Substitutions in a minibinder against an ECF-type sigma factor

Target, an RNA polymerase ECF-type sigma factor from Bacteroidota: MLRPLTEPIVCPPPENPLGLPDEKMLWQQFKNGSKQSFSALYKSHYAALYNYGCHLVRDKDLVKDSIHDLFFTLWKNRGQVTTPLSVRNYLFTAFKRKVIDLARQQGRFSDRYEESDFEIMRSPEYELIREQAREERDGQLQRALNGLTKRQREAIYLRYFENMTYPELASVLECDVNSVYVLMSRAMEALRRSFCPLIILACLHWSMAGRHWVD

Starting design, a 92-residue minibinder: MSIVEFLVAMVKNGGNEKDAFKIILLAIQLLDNPNDEELIEYAAKNMVKFQKETGSHKYSKKEFIEMLKEVLENEEERKKLDKVIDKLLDKL

Structure prediction before any mutation:
Amino acid sequence: MLRPLTEPIVCPPPENPLGLPDEKMLWQQFKNGSKQSFSALYKSHYAALYNYGCHLVRDKDLVKDSIHDLFFTLWKNRGQVTTPLSVRNYLFTAFKRKVIDLARQQGRFSDRYEESDFEIMRSPEYELIREQAREERDGQLQRALNGLTKRQREAIYLRYFENMTYPELASVLECDVNSVYVLMSRAMEALRRSFCPLIILACLHWSMAGRHWVD
Amino acid sequence: MSIVEFLVAMVKNGGNEKDAFKIILLAIQLLDNPNDEELIEYAAKNMVKFQKETGSHKYSKKEFIEMLKEVLENEEERKKLDKVIDKLLDKL
């Protein structure tokens, strides 16, 4: 039995300005007890949170546990939560805290979080592409990324894969916006020493597009 | 027993509220992603955990996976599941 041909779900769609309800409206409806709005928030954010979580920790079940613990807490406390300036930013910030807390409870995410494997280039799609890429170009990109700190790599991910603004990065990274500006400037300077920034951004966007285009 | 009957019993018969909630959310996600094998296995794992919490060991993880796939492959069964999920979410 063949399923009808449907467009693949772009995950995350960078912004779907005409295809999704106003996220603040969904949030307000969820606060008022709308099951449909809550379900829509859960479904629309699941993939982005899961992908981010898999870069934070290797235990995929921990990532899933964290997502569901977050949404359970949101539903139970829906009458008391405030309306954030950015629902997406709030969810990423709260989600990261859940991952860290749960990992510490299980003894899997100790004080070495800053040394963990937040590797943009460890996704399955990147590993396949790396084997097919020209040896010279792949080596230059890998060396540039290896020169970044984990925190710099996380900032690059949130900025370019999740399209977060600098204030939103500040929230997730738990620092002020000026610190994010310096962090990003230093990350881009380090990448620029090996690659042109436009080439680096194209490579990062190609990694996202390759995941989408590969099937 | 069907997945729908399991879910109804799960909400009705107590056990850990958080784990029951997780299973309902996973069912919602699987309705939109019926071929996600990783998610199916994770849902089945959580169904086993919940079953154990209520003192039952009637179904294995493999059996829950087969039950989930059977419902997710059948459009009529997916519609039944969707309607039941909506009612069960009200109770949580």
């Amino acid at each position: 039995m063949l399923r009808p041909l449907t467009e693949p779900i772009v995950c995350p769609p960078p912004e779907n300005p005409l295809g999704l309800p106003d996220e603040k409206m969904l949030w307000q409806q969820f606060k008022n007890g709308s099951k449909q709005s809550f379900s829509a928030l859960y479904k629309s954010h699941y993939a982005a949170l899961y992908n981010y979580g898999c870069h934070l920790v290797r235990d995929k079940d921990l990532v899933k546990d964290s997502i569901h613990d977050l949404f359970f807490t949101l539903w139970k406390n829906r009458g008391q939560v405030t309306t954030p300036l950015s629902v997406r930013n709030y969810l990423f910030t709260a989600f990261k805290r859940k991952v860290i807390d749960l990992a510490r409870q299980q003894g899997r995410f100790s004080d070495r979080y800053e040394e963990s494997d937040f590797e943009i280039m460890r996704s399955p799609e990147y590993e396949l592409i790396r084997e097919q890429a020209r040896e010279e170009r792949d080596g230059q990109l890998q060396r540039a990324l290896n020169g970044l700190t984990k925190r710099q790599r996380e900032a690059i991910y949130l900025r370019y894969f999740e399209n977060m603004t600098y204030p939103e990065l500040a929230s997730v990274l738990e620092c002020d916006v000026n610190s994010v500006y310096v962090l990003m400037s230093r990350a881009m300077e380090a990448l620029r020493r090996s690659f042109c920034p436009l080439i680096i951004l194209a490579c990062l966007h190609w990694s996202m597009a390759g995941r989408h285009w590969v099937d | 027993m069907s997945i729908v009957e399991f879910l109804v019993a799960m909400v009705k018969n107590g056990g850990n509220e958080k784990d029951a909630f997780k299973i309902i959310l996973l069912a919602i996600q699987l309705l939109d992603n019926p071929n996600d094998e990783e998610l199916i296995e994770y849902a089945a794992k959580n169904m086993v955990k919940f079953q154990k919490e209520t003192g039952s060991h009637k179904y294995s993880k493999k059996e829950f996976i087969e039950m989930l796939k059977e419902v997710l492959e059948n459009e009529e069964e997916r519609k039944k599941l969707d309607k039941v999920i909506d009612k069960l979410l009200d109770k949580l």

The site is a helical surface of the target, where the aromatic residues F38, Y42, Y46, H68, F72 and W75 lie among lysines (K35, K43, K64, K76) and aspartates (D61, D65, D69). The binder lays helix 2 across the aromatic residues, while helix 3 meets the target's D61, K64 and D65, and helix 5 reaches its K35. All structures and binding outcomes here come from computational prediction, not from measurement.

Substitutions always refer to the binder. Each variant is made from, and compared with, the best design so far.

1. Problem: Binder K18, in helix 2, forms a salt bridge with target D69 and rests against F72. L89, in helix 5, touches target K35, while the binder's loop residues P34 and N35 make no lasting contact. What does K18L+P34E+N35D+L89A do? Solution: Predicted affinity is much lower, and the starting design is kept. The variant has no reliably modelled placement on the target. Leucine cannot pair with D69 and alanine offers K35 little surface, but the loop changes could also be responsible.

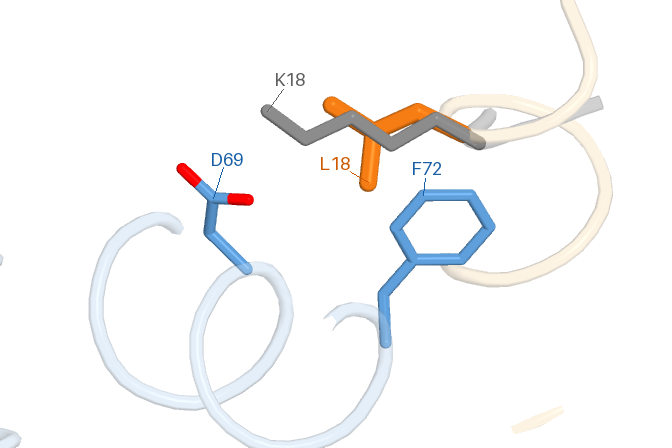
K18L beside target D69 and F72, with the old side chain in gray, the new one in orange and target residues in blue. The close-ups each come from a single predicted structure, whose polar contacts are dashed; the text goes by what most predictions agree on, which may be fewer bonds.

2. Problem: Along binder helix 2, E17, K18 and K22 form salt bridges with target K76, D69 and D65, respectively. Binder R78, in helix 5, lies off the interface. How does E17L+K18D+K22R+R78K fare? Solution: This variant is predicted to bind far more weakly and is dropped. Its position on the target is uncertain. Repulsion between the new D18 and target D69 is a plausible cause, though no substitution is isolated.

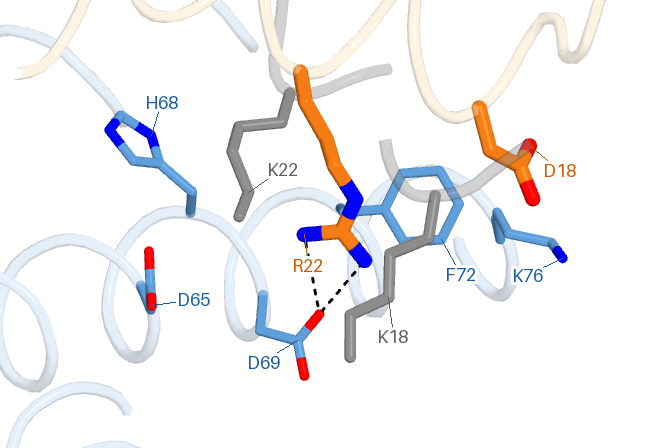
K22R and K18D with target D65, H68, D69, F72 and K76.

3. Problem: Binder Y42, in helix 3, lies against target D61 and K64 and hydrogen-bonds to D65. Binder K22 pairs with the same aspartate, L89 touches target K35, and binder L72, in helix 4, has no regular partner. What follows from K22A+Y42R+L72E+L89F? Solution: The combination is predicted to be strongly deleterious, so the starting design stays. No dependable complex emerges. Replacing both binder partners of target D65 may undo that part of the interface, and a charge in place of L72 could disturb the binder's own fold.

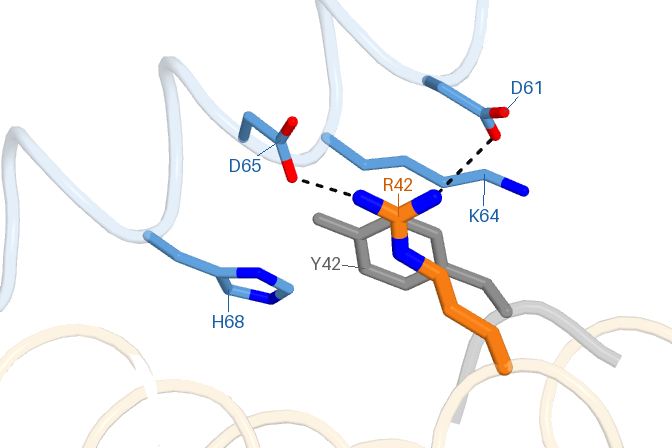
Binder Y42R with target D61, K64, D65 and H68.

4. Problem: Binder L89 sits against target K35. What happens with L89I alone? Solution: Predicted affinity is higher, and L89I is carried forward. Isoleucine still touches K35, and in helix 3 binder E38 gains a salt bridge with target K60. Branching closer to the backbone may seat helix 5 a little differently, but the nearly unchanged local contacts do not explain the gain.

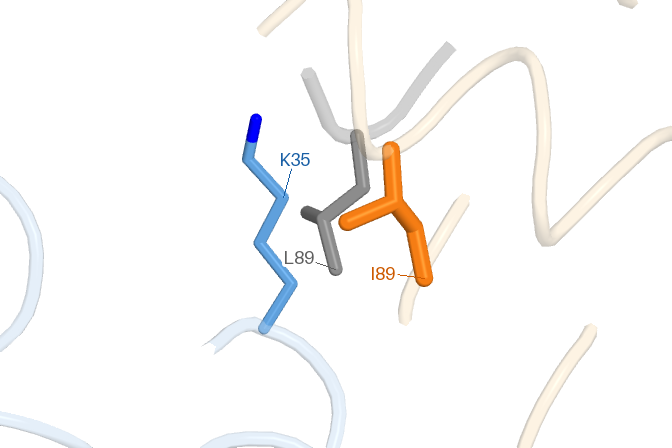
L89I next to target K35.

5. Problem: Binder L25, in the middle of helix 2, contacts target Y42 and H68, and its backbone hydrogen-bonds to that tyrosine. What is the effect of L25F? Solution: The design is predicted to bind much more weakly, and leucine is retained. Phenylalanine touches target F38 and Y42 but leaves H68. The backbone hydrogen bond disappears, as does one between binder E38 and target Y50. A rigid ring is probably too bulky for this space among the target's own rings.

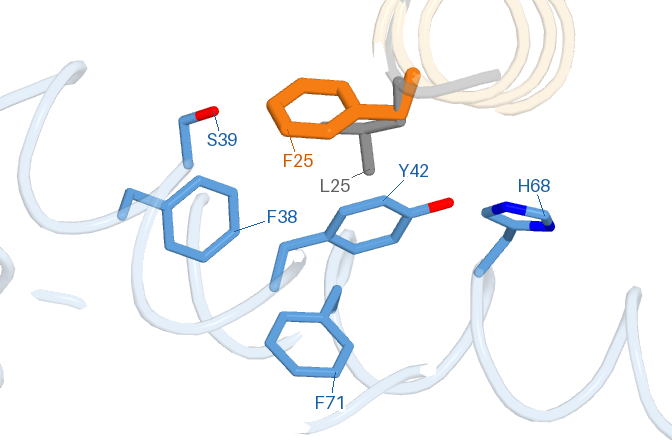
L25F among target F38, S39, Y42, H68 and F71.

6. Problem: In binder helix 2, F21 lies on target F38, F72 and W75, and Q29 on target Y42 and Y46. Binder E38 hydrogen-bonds to target Y50 and pairs with K60 and K64, while D86, in helix 5, has no steady partner. How does F21M+Q29H+E38D+D86L compare? Solution: It is predicted to bind more tightly and becomes the best design so far. M21 keeps the same aromatic neighbours, H29 adds a hydrogen bond to target Y42, and the shorter D38 retains only the K64 salt bridge. L86 now reaches target K35 and Q36. Binder L25 loses its backbone hydrogen bond but gains target F38, and I89 gains both F38 and W75. Flexible methionine and the added leucine may allow closer nonpolar packing, though the credit belongs to the set.

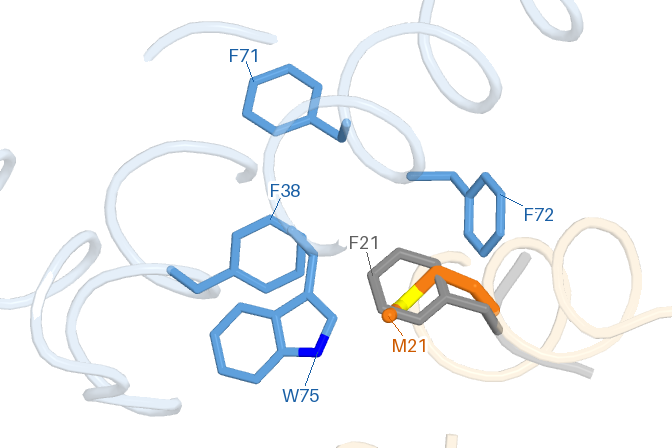
F21M with target F38, F71, F72 and W75.

7. Problem: Binder L26, in helix 2, leans on target H68. What does L26Q change? Solution: Predicted affinity is much lower, so L26 stays. Glutamine still touches H68. Binder H29 loses its hydrogen bond to target Y42, while the backbones of L25 and L92 gain bonds to target Y42 and K76. A long polar side chain may fit poorly beside the histidine, but these contacts do not account for so large a drop.

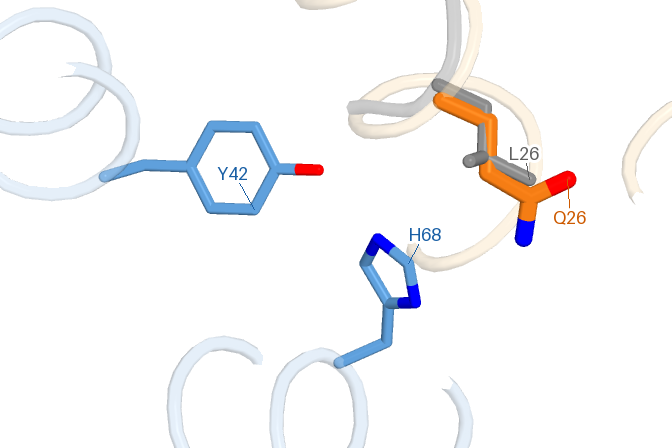
L26Q near target Y42 and H68.

8. Problem: Binder I28, in helix 2, touches target S39 and K43, and H29 contacts target Y42 and Y46, hydrogen-bonding to the former. The loop residues M1 and H57 are away from the interface. What comes of M1S+I28L+H29Q+H57N? Solution: The set is predicted to be neutral and is not adopted. L28 adds a contact with target Y42, and Q29 stays against both tyrosines without the hydrogen bond. The L25 backbone bond returns, and binder L39 meets target K64. The histidine's bond therefore seems dispensable, or at least replaceable.

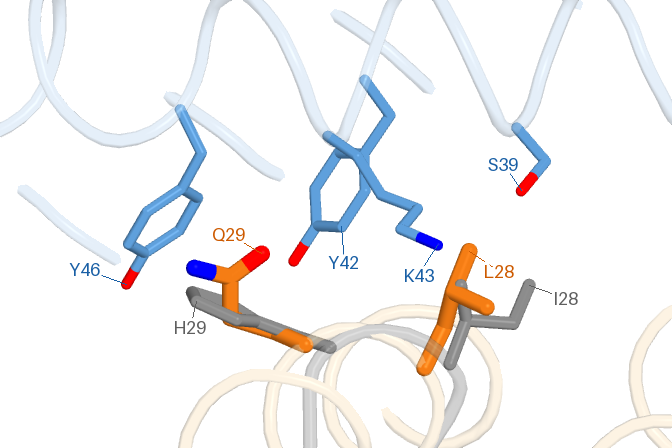
H29Q and I28L with target S39, Y42, K43 and Y46.

9. Problem: Binder L25 now nestles among target F38, Y42 and H68. What does L25E do there? Solution: The substitution is predicted to be strongly deleterious and is discarded. The variant cannot be placed on the target with confidence. Burying a carboxylate among aromatic rings would strip away its water with little in return. Together with L25F, this suggests a need for a nonpolar side chain of moderate size.

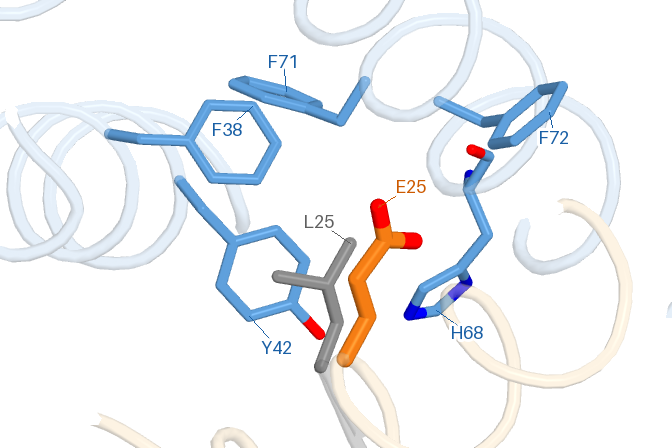
L25E, laid onto the earlier design's pose, with target F38, Y42, H68, F71 and F72.

10. Problem: Binder E17 touches target F72 and pairs with K76, and M21 lies on target F38, F72 and W75. Binder K22 and Y42 both engage target D65. How does E17M+M21Y+K22Y+Y42T fare? Solution: Predicted affinity is far lower, and none of these substitutions is kept. The binding arrangement is unresolved. As in variant 3, both partners of D65 are replaced, and here tyrosine at 21 also brings a hydroxyl to a nonpolar patch. Either could contribute.

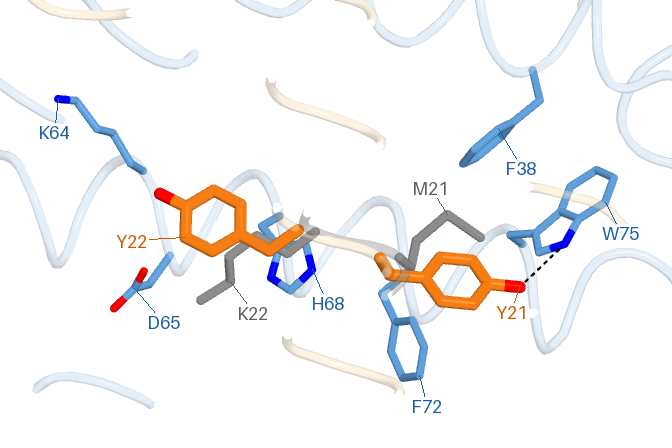
K22Y and M21Y with target F38, K64, D65, H68, F72 and W75.

11. Problem: Binder I28 rests against target S39 and K43. What does I28L do by itself? Solution: Predicted affinity is about the same, and isoleucine remains. Leucine touches the same residues. Elsewhere, the I89 backbone gains a hydrogen bond to target W75 and L86 loses touch with Q36. This position apparently accepts either shape of aliphatic side chain.

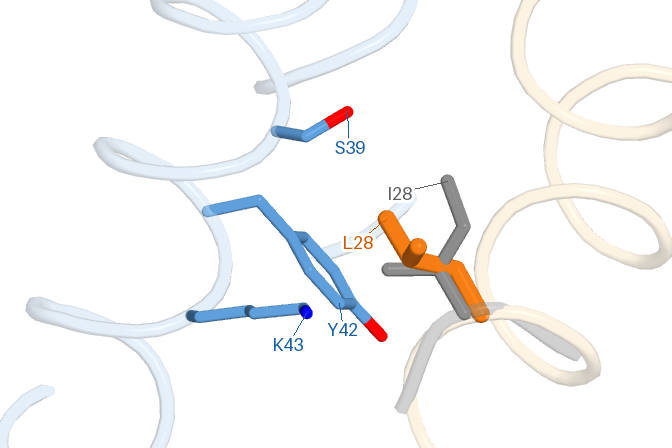
I28L beside target S39, Y42 and K43.

12. Problem: Binder D90, in helix 5, lies against target K35 and forms a salt bridge with it. What is the effect of D90E? Solution: The variant is predicted to bind about as tightly, so D90 is left in place. Glutamate preserves the salt bridge, and the backbone of binder L92 picks up a hydrogen bond to target K76. The flexible lysine can presumably accommodate an acid of either length.

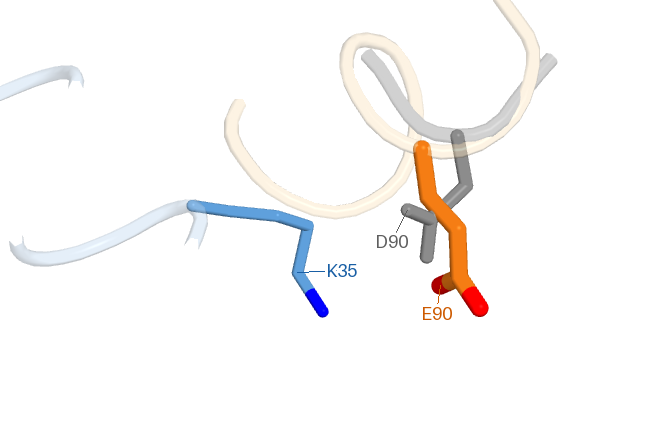
D90E next to target K35.

13. Problem: Binder E17 contacts target F72 and pairs with K76. What follows from the charge reversal E17K? Solution: It is predicted to be neutral, and the best design so far stands. Lysine keeps the F72 contact but loses the salt bridge. That pair probably contributes little, as is common where water competes for both charges. By inference, the losses in variants 2 and 10 owe more to their other substitutions.

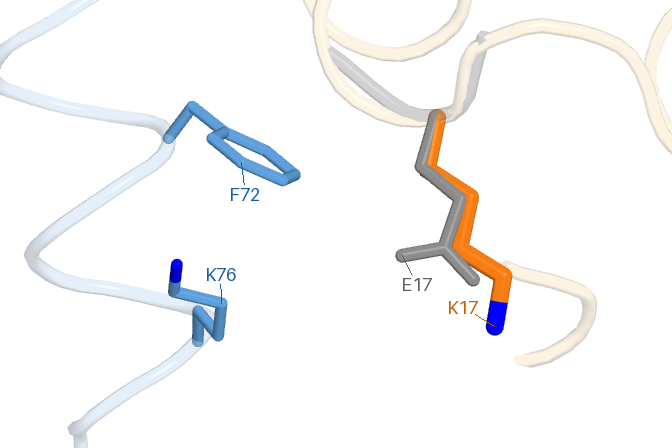
E17K with target F72 and K76.

14. Problem: Binder L26 touches target H68, and D38 pairs with target K64. The binder's terminal L92 only grazes target K76, and L68, in helix 4, makes no sustained contact. How does L26S+D38E+L68I+L92I compare? Solution: Predicted affinity is essentially unchanged, and the variant is set aside. S26 just brushes target Y42 and H68, while E38 regains target Y50 and K60. I92 contacts target F72 and W75, and its backbone bonds to K76. Binder Y42 shifts from target D61 toward D65 and H68, and the L25 backbone replaces H29 in bonding to target Y42. Gains may offset losses, or small serine may be tolerated where glutamine is not. Either way, position 26 does not strictly require leucine.

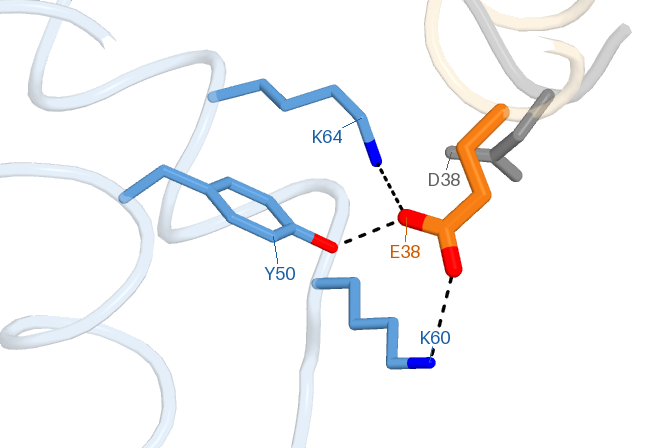
Binder D38E with target Y50, K60 and K64.

15. Problem: Binder L25 contacts target F38, Y42 and H68. What happens with L25M? Solution: This substitution is predicted to be neutral, and L25 is kept. Methionine touches F38 and Y42 but not H68. Binder M21 and I89 lose target F38, and D32 replaces I28 against target K43. Phenylalanine also leaves H68, so that loss alone is unlikely to explain variant 5. A flexible nonpolar chain seems to fit where a ring or a charge does not.

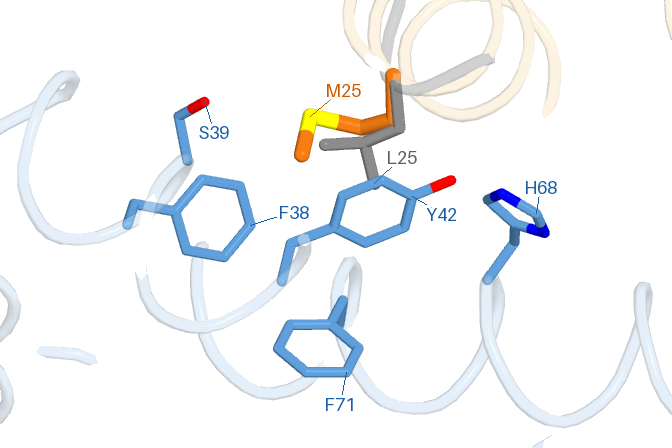
L25M among target F38, S39, Y42, H68 and F71.

The best design overall is variant 6, which carries F21M+Q29H+E38D+D86L+L89I. Its interface is modelled with confidence, and its predicted affinity is much higher than that of the starting design.

Final design: MSIVEFLVAMVKNGGNEKDAMKIILLAIHLLDNPNDEDLIEYAAKNMVKFQKETGSHKYSKKEFIEMLKEVLENEEERKKLDKVILKLIDKL

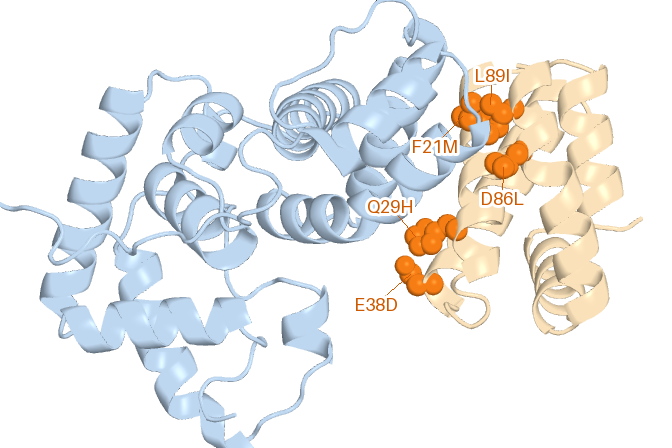
The final complex, with the target in pale blue, the binder in pale orange and side chains that differ from the start as orange spheres.

The predictions favor a nonpolar centre, with binder positions 21, 25 and 89 covering target F38, Y42, H68, F72 and W75. Position 25 takes leucine or methionine, and isoleucine is preferred to leucine at 89. M21 and L86 belong to the best combination, although neither is tested alone.

Around this centre, the predictions favor keeping binder K18 opposite target D69, and binder K22 and Y42 at target D65. Every variant that replaces any of them is predicted to bind far more weakly, though always alongside other changes. The final design also places binder D32, D38 and D90 against target lysines, and K45 against target D61. There is latitude for either acid at 90 and probably 38, isoleucine or leucine at 28, histidine or glutamine at 29, and either charge at 17. The clearest things to avoid are phenylalanine or glutamate at 25 and glutamine at 26.